# Fitting an antibody to an acidic protein surface

How does an antibody grip a surface rich in carboxylates? Aspartate and glutamate are comfortable in water, and a binder that covers them must make up for the water it displaces. That was the problem posed by this site on a glutamine amidotransferase domain-containing protein from Methanocorpusculaceae.

The target sequence: MTVAIFWDSKMTFHRLVEDSACPCEAVTPLLLSAPFYRGKYTGVIIPTGFGNTSYSKLLPALRACSGRIERYLEEGGRLLVFGAADASPNRYDWLPVDVEYHFAFGEHCLDVDTSSPRTSIFDGYDLTNFATDGWFETYEGKPLATAENGCPVLIECPIGKGTLLLASTHEYPSCTFLKKFSEGDAVSF

The starting antibody Fv: VH: QVQLQQSGAELAKPGASVNLSCKASGYTSTKRRRHWVKQRPGQGLEWIGYISLAIDQISYNQQFKDKATLTADKSSSTAYMQLSRLTYEDSSVYYCARRDREENVSVSVLHVWGTGTTVTVSS VL: DVLMTQIPLSLPVSLGDQASISCRSSQNLSFSGGHTRLEWYLQKPGQSPKLLIYKVSNRFSGVPDRFSGSGSGTDFTLKISRVEAEDLGVYYCFQSRPGGRTFGSGTKLEIK

Predicted complex (target, then binder):
Amino acid sequence: MTVAIFWDSKMTFHRLVEDSACPCEAVTPLLLSAPFYRGKYTGVIIPTGFGNTSYSKLLPALRACSGRIERYLEEGGRLLVFGAADASPNRYDWLPVDVEYHFAFGEHCLDVDTSSPRTSIFDGYDLTNFATDGWFETYEGKPLATAENGCPVLIECPIGKGTLLLASTHEYPSCTFLKKFSEGDAVSF
Amino acid sequence: QVQLQQSGAELAKPGASVNLSCKASGYTSTKRRRHWVKQRPGQGLEWIGYISLAIDQISYNQQFKDKATLTADKSSSTAYMQLSRLTYEDSSVYYCARRDREENVSVSVLHVWGTGTTVTVSS
Amino acid sequence: DVLMTQIPLSLPVSLGDQASISCRSSQNLSFSGGHTRLEWYLQKPGQSPKLLIYKVSNRFSGVPDRFSGSGSGTDFTLKISRVEAEDLGVYYCFQSRPGGRTFGSGTKLEIK
């Protein structure tokens, strides 16, 4: 079992995945853009801030490999994408679904669909006052957690054999979620 | 840049059905939502519905739920609309539309449009 | 459903006039306390519609600065500061609030 995090450098999130679940591969924008790059993962995570060019060079690489991302999902891959942390409307244009994200840090009372195992992402957190980096205003798929303004902060999009998760949560996922997210068959990237 | 290719004009009798197609092509993702819009001669635009090819979701305007049936073929990036039980009021130009990734606008906007398919219902 | 009403239905002008087109929704279009998804489209004779304005007031790429959008809640306005011949056609507002999408009734801008 190997989870990849796509980001410019190693961060606390890589350590959290390794301590909670499985080996974590750091995949930089440069590596992601390389024609020889190949990976095989049980899940892929794209952290908060990927769409803010002051924080990361990742967005151009994501756009360049949008076809690989789509194939990874169609073939059974799991992909967790956090908030872009940018107000521009085009930061998710590399995904095969239509989604619009509103960037606004704030705390919210969340209504969570506890019937879904994906909502274990919230285990151990106070759902009456949960930090988010915004919400989704237009989306495809099933909302799993919704702020009091009626907008989701966690969405599940089944794509082919795989799953896309969109999250505007500010907090790291729970250990329980990361264990479950890392389980199953690895998919070629 | 994505382009939308619509099927040719249709001539049909009242009570019949017609099938319209809208194929997306280009180097951007071709599986994004395909919207359908009706325009009767000299009349305004009416939103019919959309289909998401990526997750196979469909949304209809309530007024069209019993008139239009939306389907898609992911492999060819083609959306289809069947119009059933045709009447003279179904004589219209039918457009398909979607968002283009290359434009820096909201995902909800309709900025790539097909040239339309004319349906004429005549006895 | 959200009804979208446009006024006037027909707006005869002389070239160089200022034009003002109103669009009213039956429900508040504010979404999430943030962005309002209200767009303006122009359809010239024999052509597909073209996007002019999105999110109430943002001009789409290539749209001249003589076009401006404004409004909030249920009341929205498109203004043309000086009408030119290429501006003639039918203008539609469009709302895309989650749960439904509706075009306005249309306003024909024509030479008197």

Nothing was measured in a laboratory: every structure and every effect was a computed prediction. Residues were numbered sequentially along each chain, and each mutant was built on and compared with the reference, the best design up to that point.

## 1. Heavy-chain V107P

This substitution in CDR-H3 was predicted to be beneficial, and the mutant became the reference. Valine had rested against target Val99, Glu100 and Thr138, whereas proline lay along Asp98, Val99 and Glu100. Elsewhere, heavy-chain Asn104 gained a hydrogen bond to target Ser88, and heavy-chain Lys31 lost its salt bridge to target Glu74. Proline's ring may have steadied the loop in a useful shape.

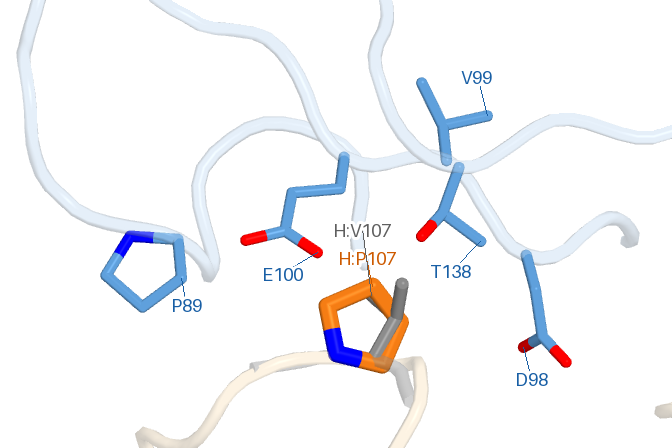
Heavy-chain V107P, with the old side chain in gray, the new one in orange, and target Pro89, Asp98, Val99, Glu100 and Thr138 in blue. These views use one predicted model apiece and draw its polar contacts as dashes; the description keeps to bonds found in a majority of the models.

## 2. Light-chain R37Y

Tyrosine at this CDR-L1 position was predicted to be strongly beneficial and was carried forward. Arginine had formed salt bridges with target Glu100 and Glu137. Tyrosine hydrogen-bonded to both while fitting against them and Thr138. Nearby, light-chain His35 gained a hydrogen bond to target Glu137, and the light-chain Gly33 backbone bonded to target His102. A ring with a polar tip apparently suited this spot better than a flexible cation.

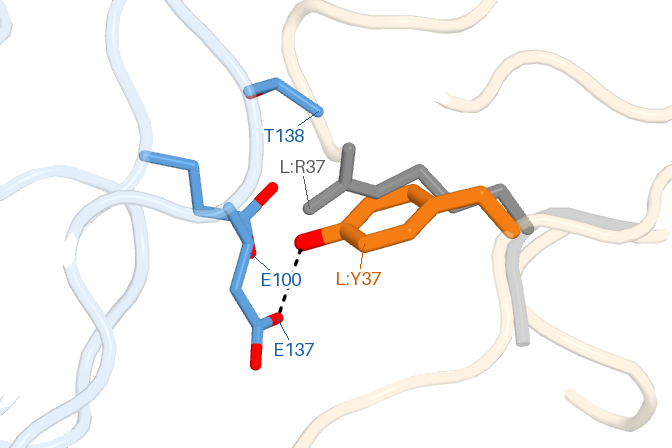
Light-chain R37Y beside target Glu100, Glu137 and Thr138.

## 3. Heavy-chain Q57R

Adding a positive charge in CDR-H2 was predicted to be strongly deleterious, so the reference stood. Glutamine had sat against target Gly141 and hydrogen-bonded to its backbone, but arginine only grazed that residue. Light-chain Tyr37 also lost its bond to target Glu100. Heavy-chain Lys31 regained salt bridges to target Glu70 and Glu74, yet these seemingly could not replace well-placed hydrogen bonds.

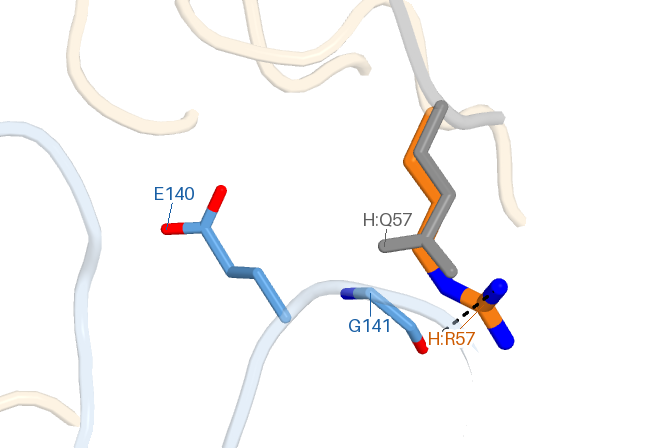
Heavy-chain Q57R near target Glu140 and Gly141.

## 4. Light-chain R97P

A proline in CDR-L3 was predicted to be deleterious and was set aside. Arginine had no stable partner on the target, while proline met Thr138. However, heavy-chain Asn104 lost a hydrogen bond to target Asn90. The local contacts did not explain the outcome.

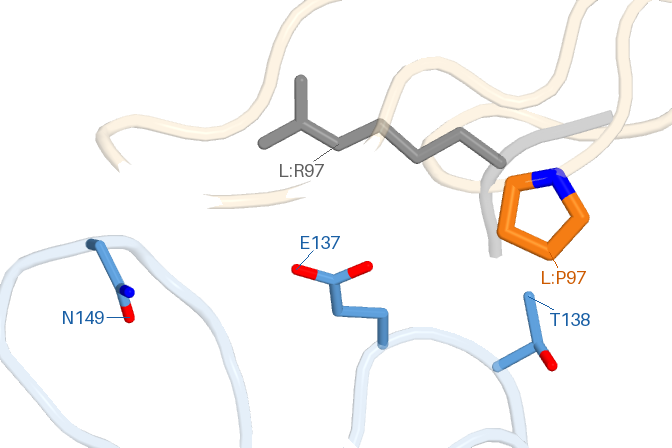
Light-chain R97P with target Glu137, Thr138 and Asn149.

## 5. Light-chain G33D

This CDR-L1 mutant was predicted to be strongly deleterious, and glycine stayed. Its backbone had hydrogen-bonded to target His102. The mutant could not be placed reliably on the target, so its contacts were unknown. Repulsion from target Glu137 or the loss of glycine's backbone freedom were plausible causes.

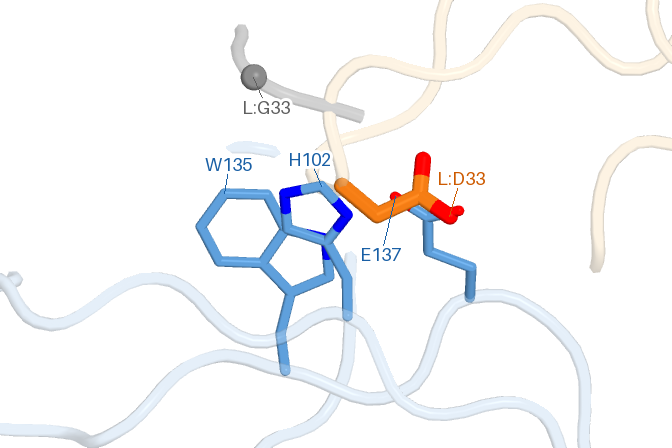
Light-chain G33D laid onto the reference's pose, with target His102, Trp135 and Glu137.

## 6. Light-chain G34D

One residue along, aspartate was predicted to be deleterious and was not kept. Glycine had lightly brushed target His102, Trp135 and Glu137, and aspartate found no lasting contact. Backbone hydrogen bonds from light-chain Gly33 and His35 to target His102 and Glu137, respectively, disappeared, suggesting that the loop had been disturbed.

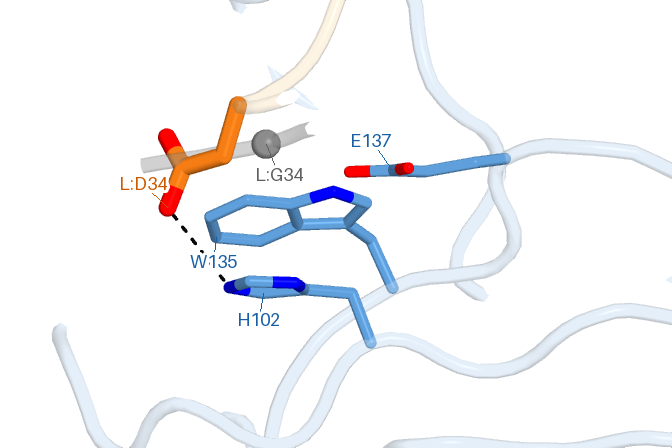
Light-chain G34D near target His102, Trp135 and Glu137.

## 7. Heavy-chain K31R/light-chain S32P

Together, these substitutions were predicted to be beneficial, and both entered the reference. Heavy-chain Lys31 had by then no persistent contact, whereas arginine formed salt bridges with Glu70 and Glu74 in a target helix. Light-chain Ser32 had only skimmed target Trp135 and Asn149; proline settled against both and Cys151. The light-chain Gly33 backbone also switched its hydrogen bond from target His102 to Glu137. Charge pairing and closer packing could each have helped, and their shares could not be separated.

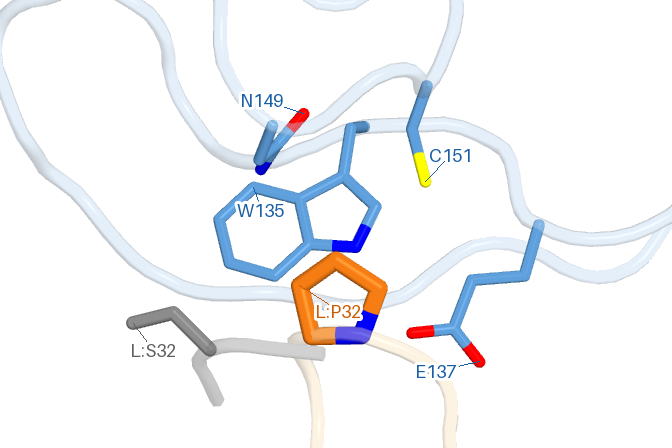
Light-chain S32P among target Trp135, Glu137, Asn149 and Cys151.

## 8. Heavy-chain R31S/Y50H

This pair was predicted to be deleterious, leaving the reference unchanged. Serine offered a hydrogen bond to target Glu70 in place of arginine's salt bridges to Glu70 and Glu74. Histidine lost the faint contact that heavy-chain Tyr50 had made with target Tyr139. The missing bridges were a likely cost, although either substitution could have contributed.

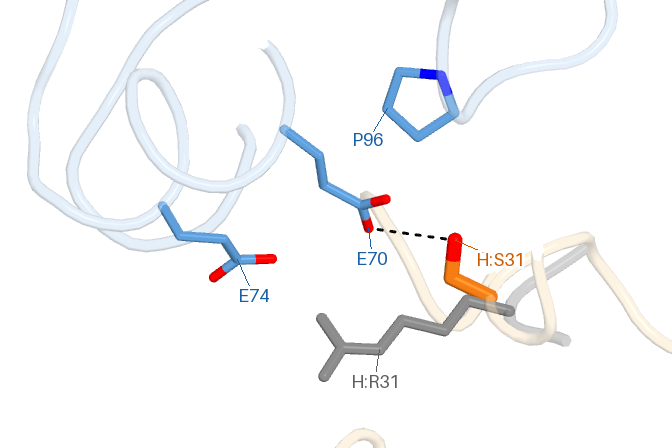
Heavy-chain R31S with target Glu70, Glu74 and Pro96.

## 9. Heavy-chain R33M

Methionine in CDR-H1 was predicted to be deleterious and was dropped. Like arginine, it leaned against target Glu140, but it could not make the salt bridge to Asp98. A long side chain apparently did only part of the job.

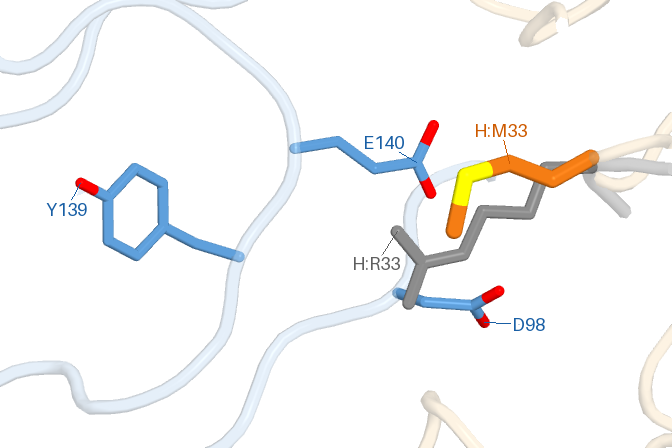
Heavy-chain R33M beside target Asp98, Tyr139 and Glu140.

## 10. Heavy-chain R33Q

At the same position, glutamine was predicted to be strongly deleterious, so arginine remained. Again, contact with target Glu140 survived and the Asp98 bridge vanished. In addition, heavy-chain Arg32 lost its hydrogen bond to the target Val97 backbone, and heavy-chain Ile55 came away from target Cys157. These wider losses may explain why glutamine fared worse than methionine.

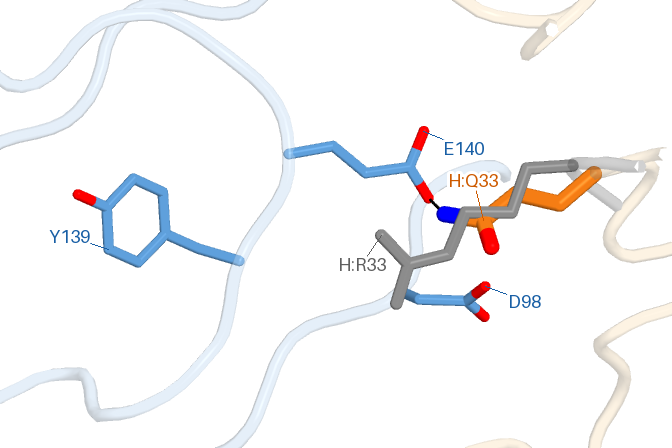
Heavy-chain R33Q beside target Asp98, Tyr139 and Glu140.

## 11. Light-chain Y37L

The leucine mutant was predicted to be strongly deleterious and went no further. Tyrosine had covered target Glu100, Glu137 and Thr138 and hydrogen-bonded to Glu137. Leucine, shorter and without a hydroxyl, scarcely reached Glu100 and Thr138. Hydrophobicity alone seemed insufficient here.

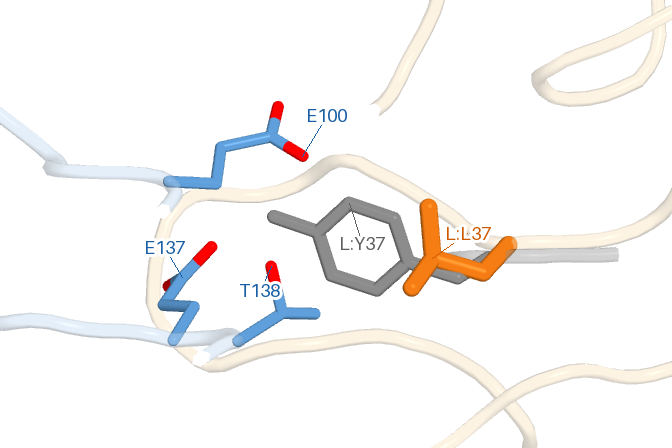
Light-chain Y37L with target Glu100, Glu137 and Thr138.

## 12. Light-chain F31N

Exchanging this ring for an amide was predicted to be deleterious, and phenylalanine was retained. It had lain against target Glu137, with which asparagine made only marginal contact. Glutamate has methylene groups as well as a charge, and a broad ring probably covered them better.

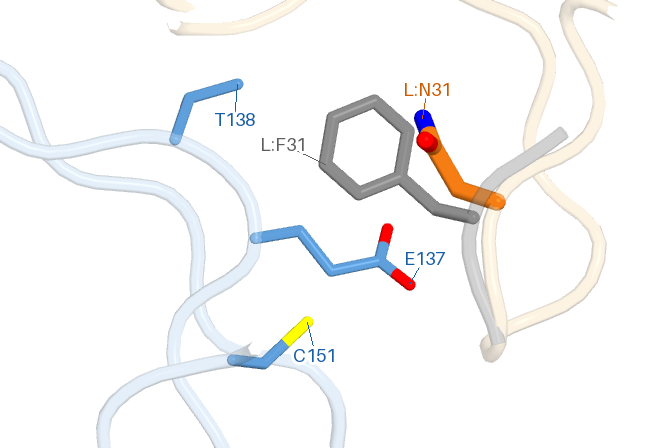
Light-chain F31N near target Glu137, Thr138 and Cys151.

## 13. Light-chain K55I

In CDR-L2, isoleucine was predicted to be deleterious, so the reference held. Lysine's salt bridge to target Glu100 was lost, and isoleucine made no consistent contact in return. Light-chain His35 also lost its hydrogen bond to target Glu137. This position appeared to need the positive charge.

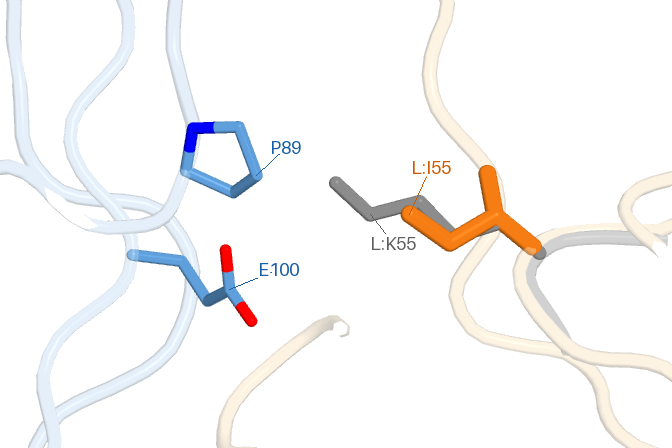
Light-chain K55I with target Pro89 and Glu100.

## 14. Heavy-chain R31F

Phenylalanine here was predicted to be deleterious and was not adopted. It rested on target Glu70 but gave up the salt bridges to Glu70 and Glu74. Because this substitution came alone, it supported the value of those bridges more directly than the serine mutant had.

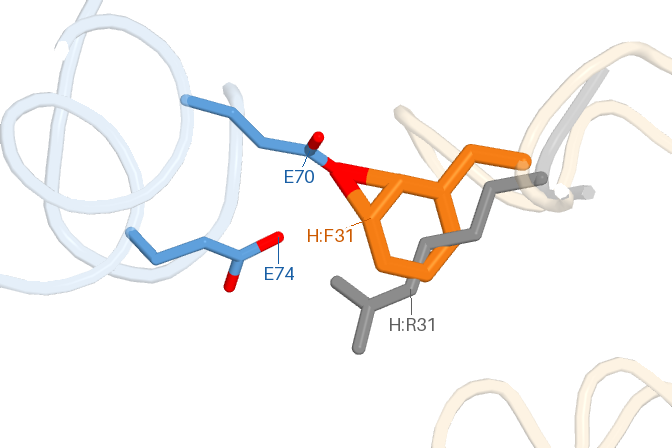
Heavy-chain R31F beside target Glu70 and Glu74.

## 15. Heavy-chain S106N

This CDR-H3 substitution was predicted to be neutral, and the reference kept serine. Both side chains merely brushed target Glu100, so there was presumably little to lose. Added packing between heavy-chain Lys74 and target Glu74 brought no evident advantage.

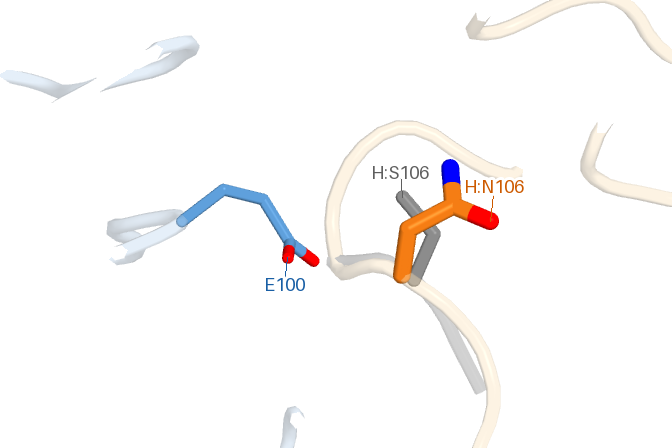
Heavy-chain S106N near target Glu100.

## 16. Heavy-chain R99E

Reversing this CDR-H3 charge was predicted to be strongly deleterious, and arginine stayed. Its salt bridge with target Asp98 gave way to carboxylate facing carboxylate. That repulsion probably outweighed the new contacts between heavy-chain Arg101 and target Tyr92 and Asp93.

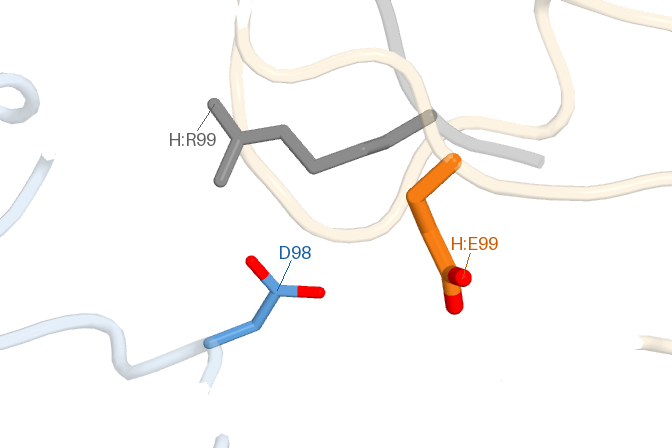
Heavy-chain R99E beside target Asp98.

## 17. Light-chain Y37R

Restoring the original arginine was predicted to be strongly deleterious, so tyrosine remained. Arginine made a salt bridge to target Glu100 and hydrogen bonds to Thr138 and the Glu137 backbone, but lacked tyrosine's close packing. Heavy-chain Ile55 also lost its hold on target Cys157 and Pro158, as did light-chain Pro98 on target Tyr139. The ring may have helped seat the wider interface.

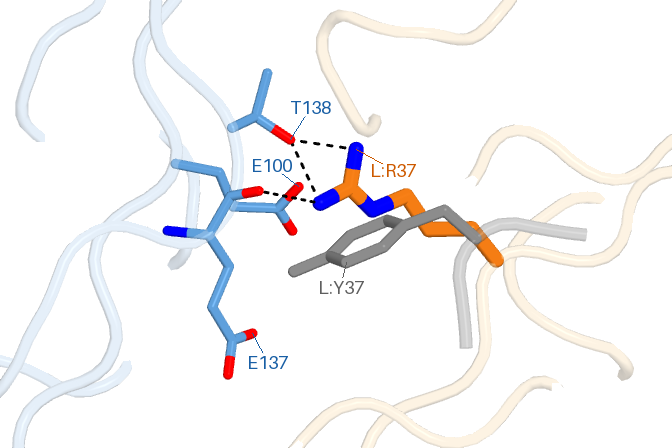
Light-chain Y37R with target Glu100, Glu137 and Thr138.

## What the target asked of a binder

The best design was mutant 7, carrying heavy-chain K31R/V107P and light-chain S32P/R37Y. Relative to the start, this combination was predicted to be strongly beneficial, and its interface was modelled with confidence.

Its sequence: VH: QVQLQQSGAELAKPGASVNLSCKASGYTSTRRRRHWVKQRPGQGLEWIGYISLAIDQISYNQQFKDKATLTADKSSSTAYMQLSRLTYEDSSVYYCARRDREENVSPSVLHVWGTGTTVTVSS VL: DVLMTQIPLSLPVSLGDQASISCRSSQNLSFPGGHTYLEWYLQKPGQSPKLLIYKVSNRFSGVPDRFSGSGSGTDFTLKISRVEAEDLGVYYCFQSRPGGRTFGSGTKLEIK

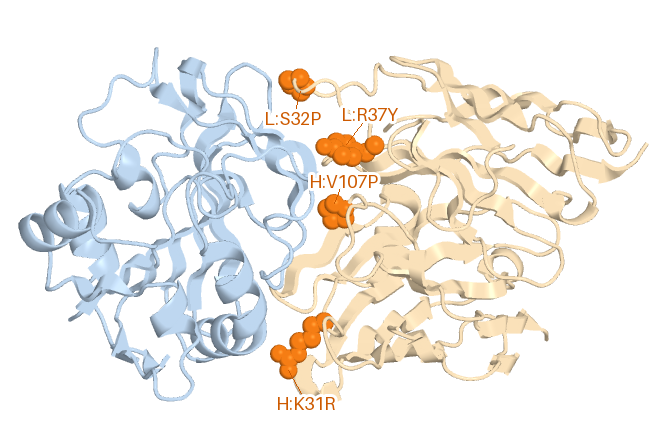
The final complex, with the target in pale blue, the antibody in pale orange, and side chains that differ from the start as orange spheres.

The predictions favored positive charges with definite partners: heavy-chain Arg31 at target Glu70 and Glu74, heavy-chain Arg33 and Arg99 at target Asp98, and light-chain Lys55 at target Glu100. Heavy-chain Arg32 also engaged Asp98 and the nearby target backbone, though it was never varied.

Around target Glu137, they favored aromatic rings: light-chain Phe31 and especially Tyr37, which combined packing with hydrogen bonding. They also favored glutamine at heavy-chain position 57, proline at heavy-chain 107 and, less certainly, proline at light-chain 32.

They disfavored acids at light-chain positions 33 and 34 or heavy-chain 99, proline at light-chain 97, and uncharged replacements for the paired cations. Even on this acidic surface, arginine was predicted to be a poor trade for a neutral side chain that already fitted and hydrogen-bonded well.